Scientist: The target is a KTSC domain-containing protein from Flavobacterium.

Target sequence: MTKYPVNAKNILKVGFDEEKEILEIEFKLNVIHHYFNVPIDEFVAFMKASDSEEFYFNYIQCHYHFDIF

Starting binder: MKKEILEKLFEKIVKHLHKVIYYGKKGDEKKEDKEMKKVLDLIKEYLEVSKGEKASFDMMLIGFMLEYLKRRAKNGKKEIKELLDEVKRTPIN

This is the structural model for those sequences.
């Protein structure tokens, strides 16, 4: 899984596993979330968003099942 | 002063949460349970110190940690749910 840095205060990197449809979000202090069943179009929209934290709150948070790593 | 205290507490919470995850993967239930109790005690301390403050990004992450712990816990799910409800009642900044 390739991770890409994002320009945000609390979200450091975002990764996506296309085959498994897993979105990985890395926060500060190595807090890592996996969000499941995320379509590739959602990941692409996330990476194009002008405000990554706003996108996270509106479209990712509480919209998908998740696990902590 | 509260800011510095909360920051240090959050760092400790994350440290011990990573130990919960580590021992959970190892199958060491005794050590996993011990670290989970430590995380919950630290979260209680965090929430007490944070009274009167608006919700922060760190408090949101604590909410997700509590959801995770509730799934992992064999005992004490009621206590975890009460803490989670407290986090959800905190107004967002």
């Amino acid at each position: 899984m390739t991770k890409y840095p994002v320009n945000a205060k609390n979200i450091l990197k975002v990764g996506f596993d296309e085959e498994k449809e897993i979105l990985e979000i890395e926060f500060k202090l190595n807090v890592i979330h996996h969000y499941f069943n995320v379509p590739i179009d959602e990941f692409v929209a996330f990476m194009k968003a002008s405000d990554s934290e706003e996108f996270y709150f509106n479209y990712i948070q509480c919209h998908y099942h998740f696990d902590i790593f | 002063m509260k800011k510095e205290i909360l920051e240090k507490l959050f760092e400790k919470i994350v440290k011990h949460l990573h130990k919960v995850i580590y021992y959970g993967k190892k199958g060491d239930e005794k050590k996993e349970d011990k670290e989970m109790k430590k995380v919950l005690d630290l979260i209680k301390e965090y929430l007490e110190v944070s009274k009167g403050e608006k919700a922060s990004f760190d408090m949101m992450l604590i909410g997700f940690m509590l959801e995770y712990l509730k799934r992992r816990a064999k005992n004490g799910k009621k206590e975890i749910k009460e803490l989670l409800d407290e986090v959800k009642r905190t107004p967002i900044n």

Every structure and binding outcome here comes from computation, not experiment.

What happens with V14->W in the binder's first helix and F64->L in its third?

Colleague: The pair gives a predicted loss. Binder V14 originally rests against target L29 and V31, and binder F64 against target H33, Q61 and F66, but the mutant cannot be placed reliably. Tryptophan may be too bulky, though either mutation could be responsible.

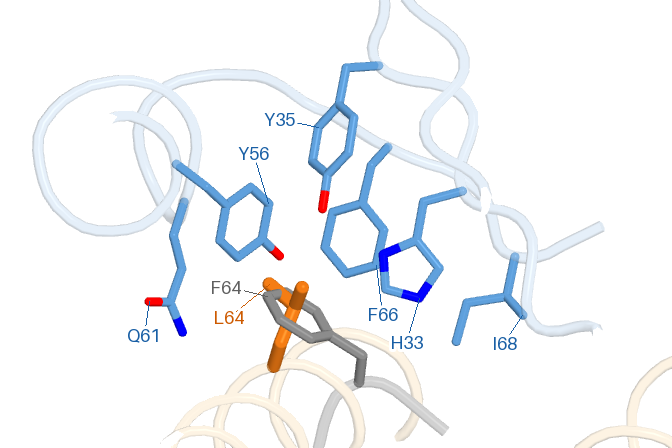
Binder F64->L, with the old side chain gray, the new one orange, and target residues including H33, Q61 and F66 blue. The close-ups each come from a single predicted structure, whose polar contacts are dashed; the text follows the consensus of the predictions, so the two can differ.

Scientist: How about D58->K, in the third helix?

Colleague: That is a predicted loss. Binder D58 forms a salt bridge with target K28, and with lysine no convincing complex emerges. The likely reason is that two positive charges now face each other.

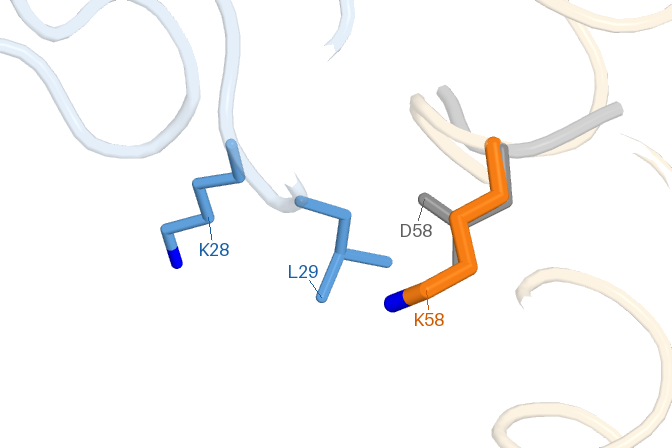
Binder D58->K beside target K28 and L29.

Scientist: What does H18->I do in the first helix?

Colleague: It brings a predicted loss. Binder H18 lies against target N30 and hydrogen-bonds to its backbone. An isoleucine side chain cannot make that bond, which may explain why the mutant's placement is uncertain.

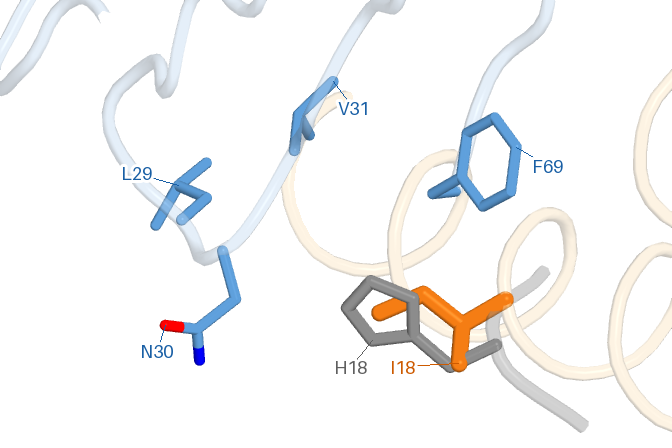
Binder H18->I near target L29, N30, V31 and F69.

Scientist: And M60->Y, in the third helix?

Colleague: A predicted loss. Binder M60 fits against target Y56, F57 and Q61, whereas the mutant has no dependable binding mode. A broad, rigid ring may not fit where flexible methionine does.

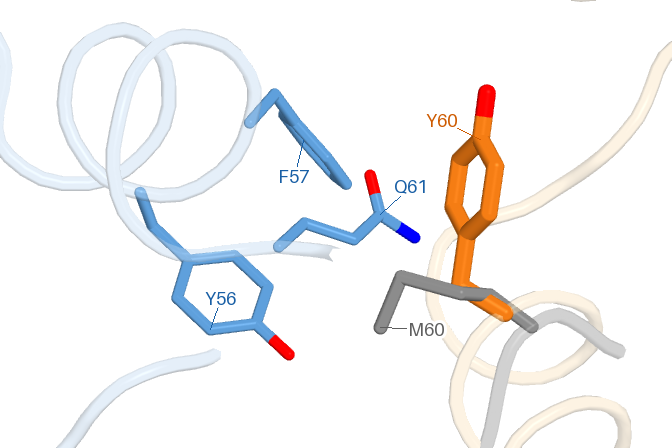
Binder M60->Y with target Y56, F57 and Q61.

Scientist: Suppose H18->E comes with M65->I in the third helix?

Colleague: Together they yield a predicted loss. The histidine's bond to target N30 is given up, along with a methionine that only grazes target I68, and the new contacts cannot be read with confidence. Both replacements of binder H18 are consistent with that bond mattering, but this mutant does not isolate it.

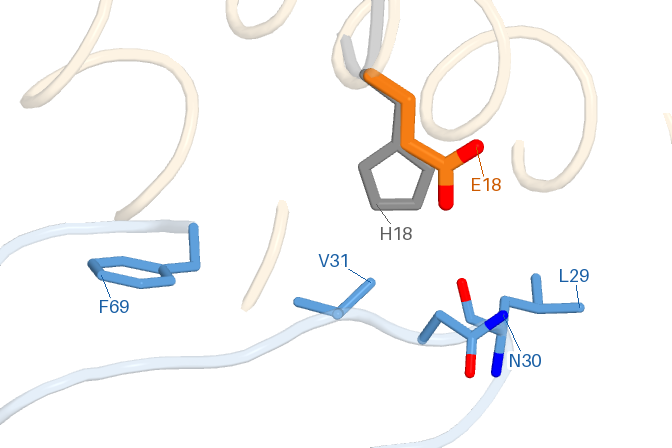
Binder H18->E, laid onto the earlier design's pose, near target L29, N30 and V31.

Scientist: What about F10->Y in the first helix with R71->Y in the third?

Colleague: The result is a predicted loss, so the starting design remains the incumbent. Binder F10 leans on target K28 and L29, while binder R71 hydrogen-bonds to the backbone of target F66 and pairs with target D67. The mutant lacks a trustworthy pose. Tyrosine cannot replace arginine's charge, although the added hydroxyl at position 10 could also contribute.

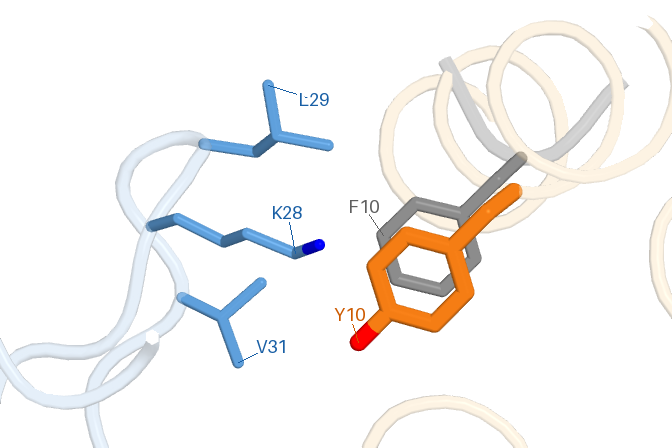
Binder F10->Y beside target K28, L29 and V31.

Scientist: How does F64->T fare on its own?

Colleague: It produces a large predicted gain and becomes the incumbent. Threonine keeps the contacts with target H33 and F66 but no longer reaches target Q61. Perhaps the ring crowds this spot, and a small side chain lets the helix settle more comfortably. The earlier leucine is no clean comparison, since it comes with V14->W.

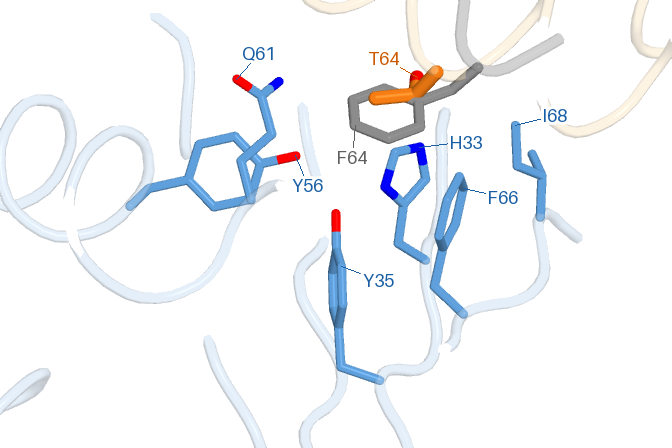
Binder F64->T among target H33, Y35, Y56, Q61, F66 and I68.

Scientist: With T64 in place, what does R72->H do in the third helix?

Colleague: Predicted binding is essentially unchanged, and the incumbent stays. Binder R72 has no steady partner on the target, and histidine merely brushes target D67, so the position seems peripheral.

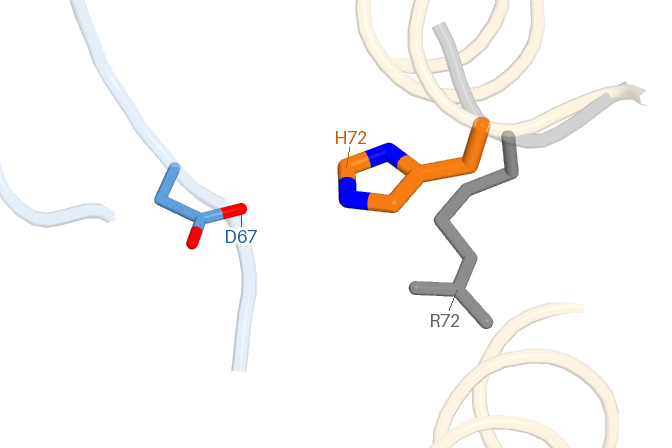
Binder R72->H near target D67.

Scientist: And F57->K, in the same helix?

Colleague: That causes a large predicted loss. Binder F57 nestles among target N10, I11, F27, E53 and the target's own F57. With lysine the binder adopts a different pose, in which the new residue touches target M47 and hydrogen-bonds to its backbone. The ring appears to be an anchor that a charged chain cannot replace.

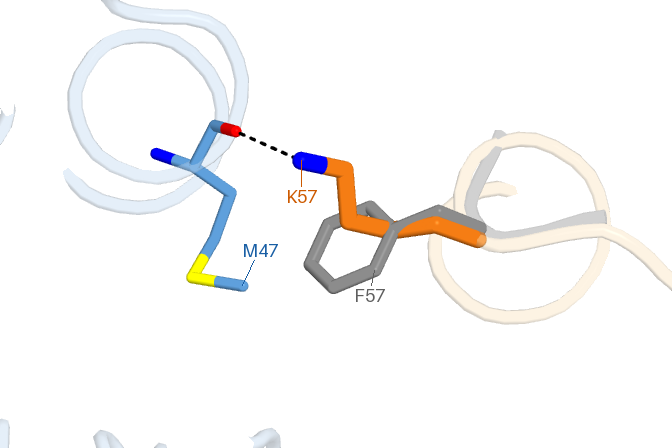
Binder F57->K near target M47, with the old binder laid onto the new pose.

Scientist: What comes of L17->F in the first helix?

Colleague: A predicted loss comes of it. Leucine only skims target I68, while phenylalanine makes fuller contact with it. The contacts do not explain the result, and more packing is evidently no guarantee of improvement.

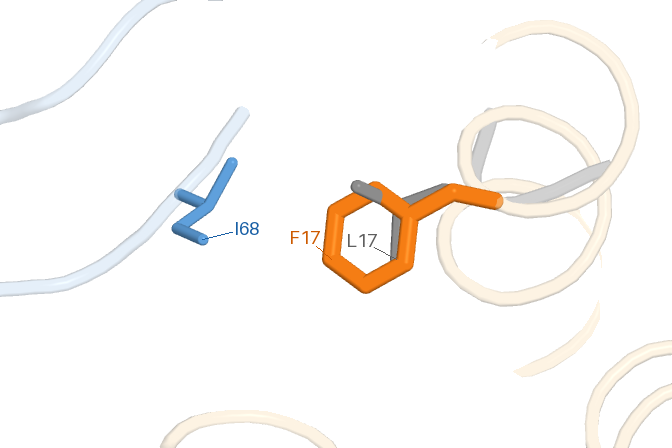
Binder L17->F beside target I68.

Scientist: How about M36->D in the second helix together with M60->I?

Colleague: This mutant shows a predicted gain, and both mutations pass into the incumbent. Binder position 36 has no steady target contact before or after. Binder M60 by now rests only on target F57, whereas I60 meets target Y56 and F57 and makes a backbone hydrogen bond with target Q61. A compact, branched hydrophobe may suit these rings better than methionine or tyrosine, but the credit cannot be divided between the mutations.

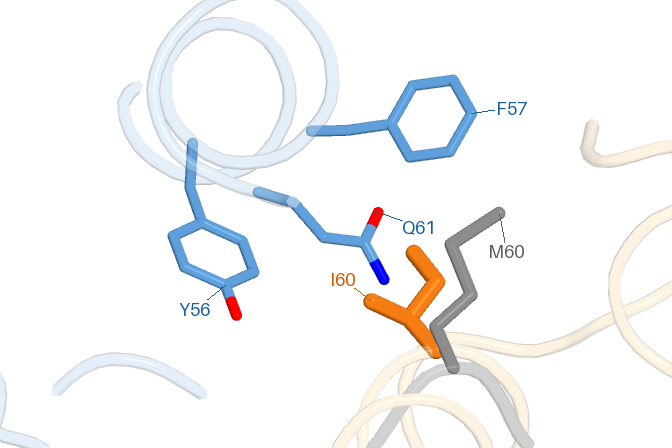
Binder M60->I with target Y56, F57 and Q61.

Scientist: What is the effect of R71->Q?

Colleague: It is a predicted loss. In the incumbent, binder R71 touches target H65, hydrogen-bonds to the backbone of target F66 and forms a salt bridge with target D67. Glutamine holds none of these steadily, probably because it is shorter and uncharged.

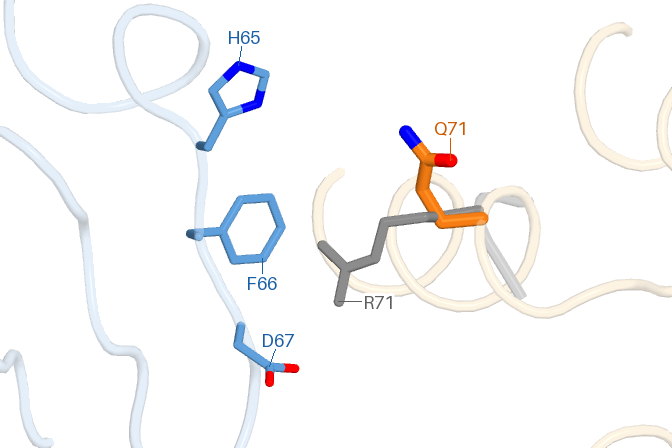
Binder R71->Q near target H65, F66 and D67.

Scientist: And D58->R combined with T64->W?

Colleague: The predicted loss is large. Binder D58 pairs with target K28 and binder T64 sits against target H33 and F66, but the mutant finds no reliable fit. Charge reversal at 58 and bulk at 64 are both plausible causes, given the single mutations at those positions.

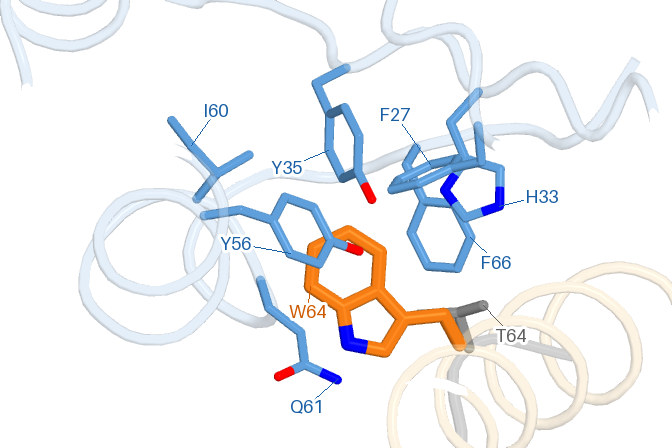
Binder T64->W, laid onto the earlier design's pose, among target residues including H33, Q61 and F66.

Scientist: What does Y68->F do in the third helix?

Colleague: It delivers a predicted gain and joins the incumbent. Either ring lies against target I68, and elsewhere binder I60 picks up packing with target Q61. Dropping the hydroxyl may suit the nonpolar isoleucine or allow a small adjustment of the helix.

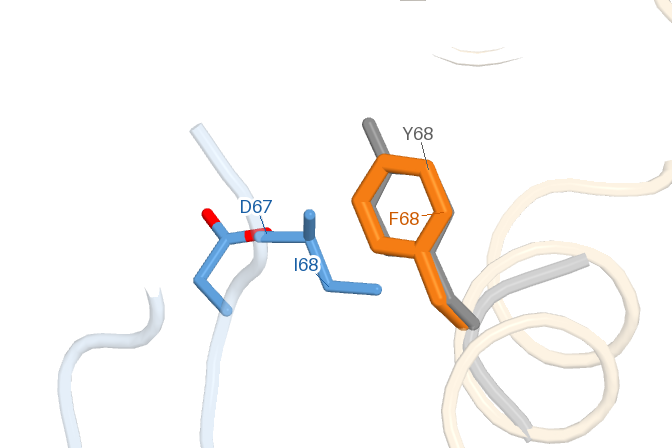
Binder Y68->F beside target D67 and I68.

Scientist: Suppose I21->V in the first helix is paired with F57->D?

Colleague: A large predicted loss follows. Binder I21 contacts target I68 and F69, and binder F57 now contacts target N10, I11, F27, E53 and Y56. Where the mutant sits is unclear. Aspartate removes the ring and could repel target E53, though the shorter valine may cost something too.

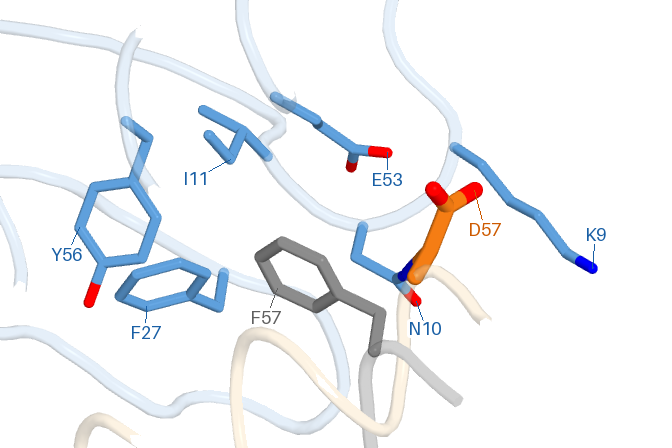
Binder F57->D among target K9, N10, I11, F27, E53 and Y56.

Scientist: How does E11->I fare in the first helix?

Colleague: The prediction is about level, so the incumbent keeps E11. Glutamate rests on target L29, and isoleucine hardly reaches it. Extra hydrophobicity seems to offer little here.

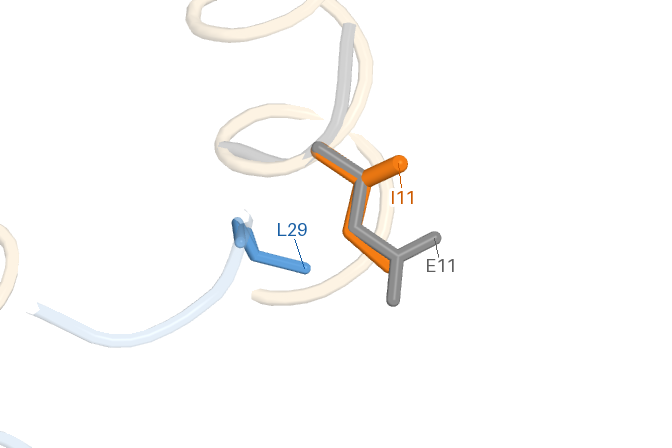
Binder E11->I beside target L29.

Scientist: What about V14->I with I21->A?

Colleague: They lead to a large predicted loss. Binder I14 still meets target L29 and V31, but binder A21 lets go of target I68 and only grazes F69. Packing also disappears between binder F10 and target K28, and between binder I60 and target Q61. A gap at 21, crowding at 14, or both could be unsettling the interface.

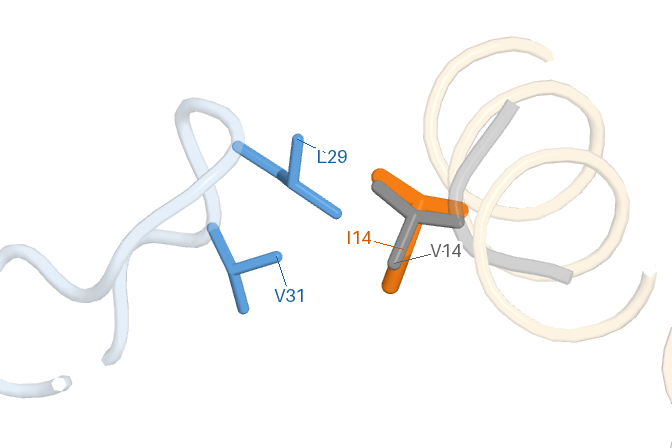
Binder V14->I with target L29 and V31.

Scientist: And V14->M alone?

Colleague: That too is a large predicted loss. Like valine, methionine contacts target L29 and V31, while binder I60 trades its packing on target Q61 for a backbone hydrogen bond. These modest shifts do not account for the size of the loss, though every mutant with a larger residue at 14 fares worse, suggesting limited room.

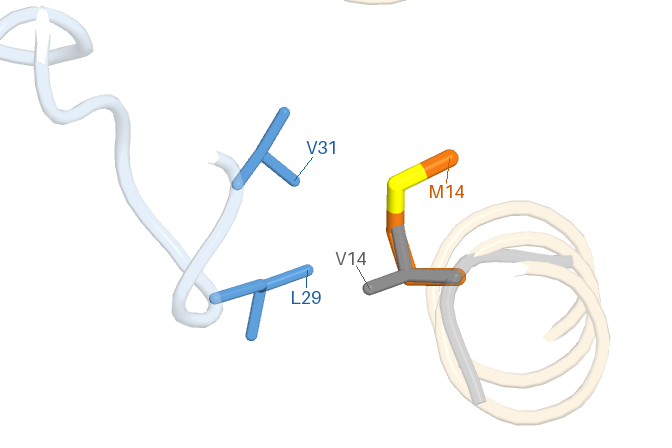
Binder V14->M with target L29 and V31.

Scientist: Which design is best overall?

Colleague: The incumbent carrying F64->T, M36->D, M60->I and Y68->F. It shows a large predicted gain over the start, with a confidently modelled interface.

Final binder: MKKEILEKLFEKIVKHLHKVIYYGKKGDEKKEDKEDKKVLDLIKEYLEVSKGEKASFDMILIGTMLEFLKRRAKNGKKEIKELLDEVKRTPIN

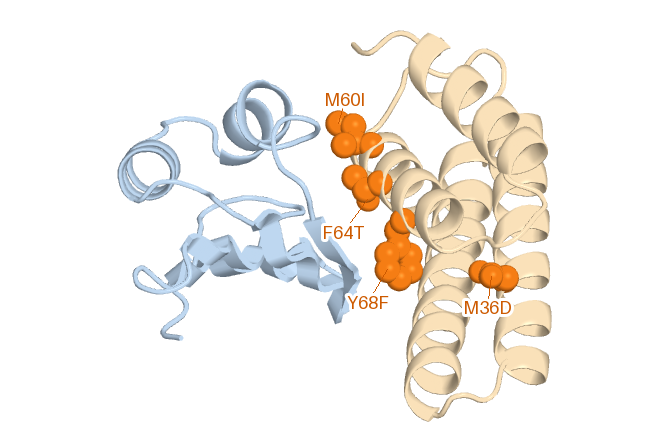
The whole final complex, with the target pale blue, the binder pale orange, and side chains that differ from the start as orange spheres.

Scientist: So what does this target want from a binder?

Colleague: The predictions favor closely fitted, mostly hydrophobic side chains on the binder's first and third helices. On the third, that means aromatic F57 against the patch around target I11 and F27, with binder L61 also on target F27. They also favor small T64 against target H33 and F66, and phenylalanine over tyrosine at 68 against target I68. Compact I60 fits against target F57 and Q61, although its gain is seen only alongside M36->D. On the first helix, binder F10 and V14 cover the area around target L29, while binder I21 reaches target I68 and F69.

The favored polar contacts are acidic binder D58 with target K28, long, positive binder R71 with target D67 and the F66 backbone, and binder H18 hydrogen-bonding to the backbone of target N30.

On the binder, the predictions argue against charge at 57, a positive residue at 58, and giving up H18 or R71. They also discourage enlarging V14 and placing aromatic rings at 17, 60 or 64. Trimming I21 looks risky as well, though that evidence comes only from paired mutations.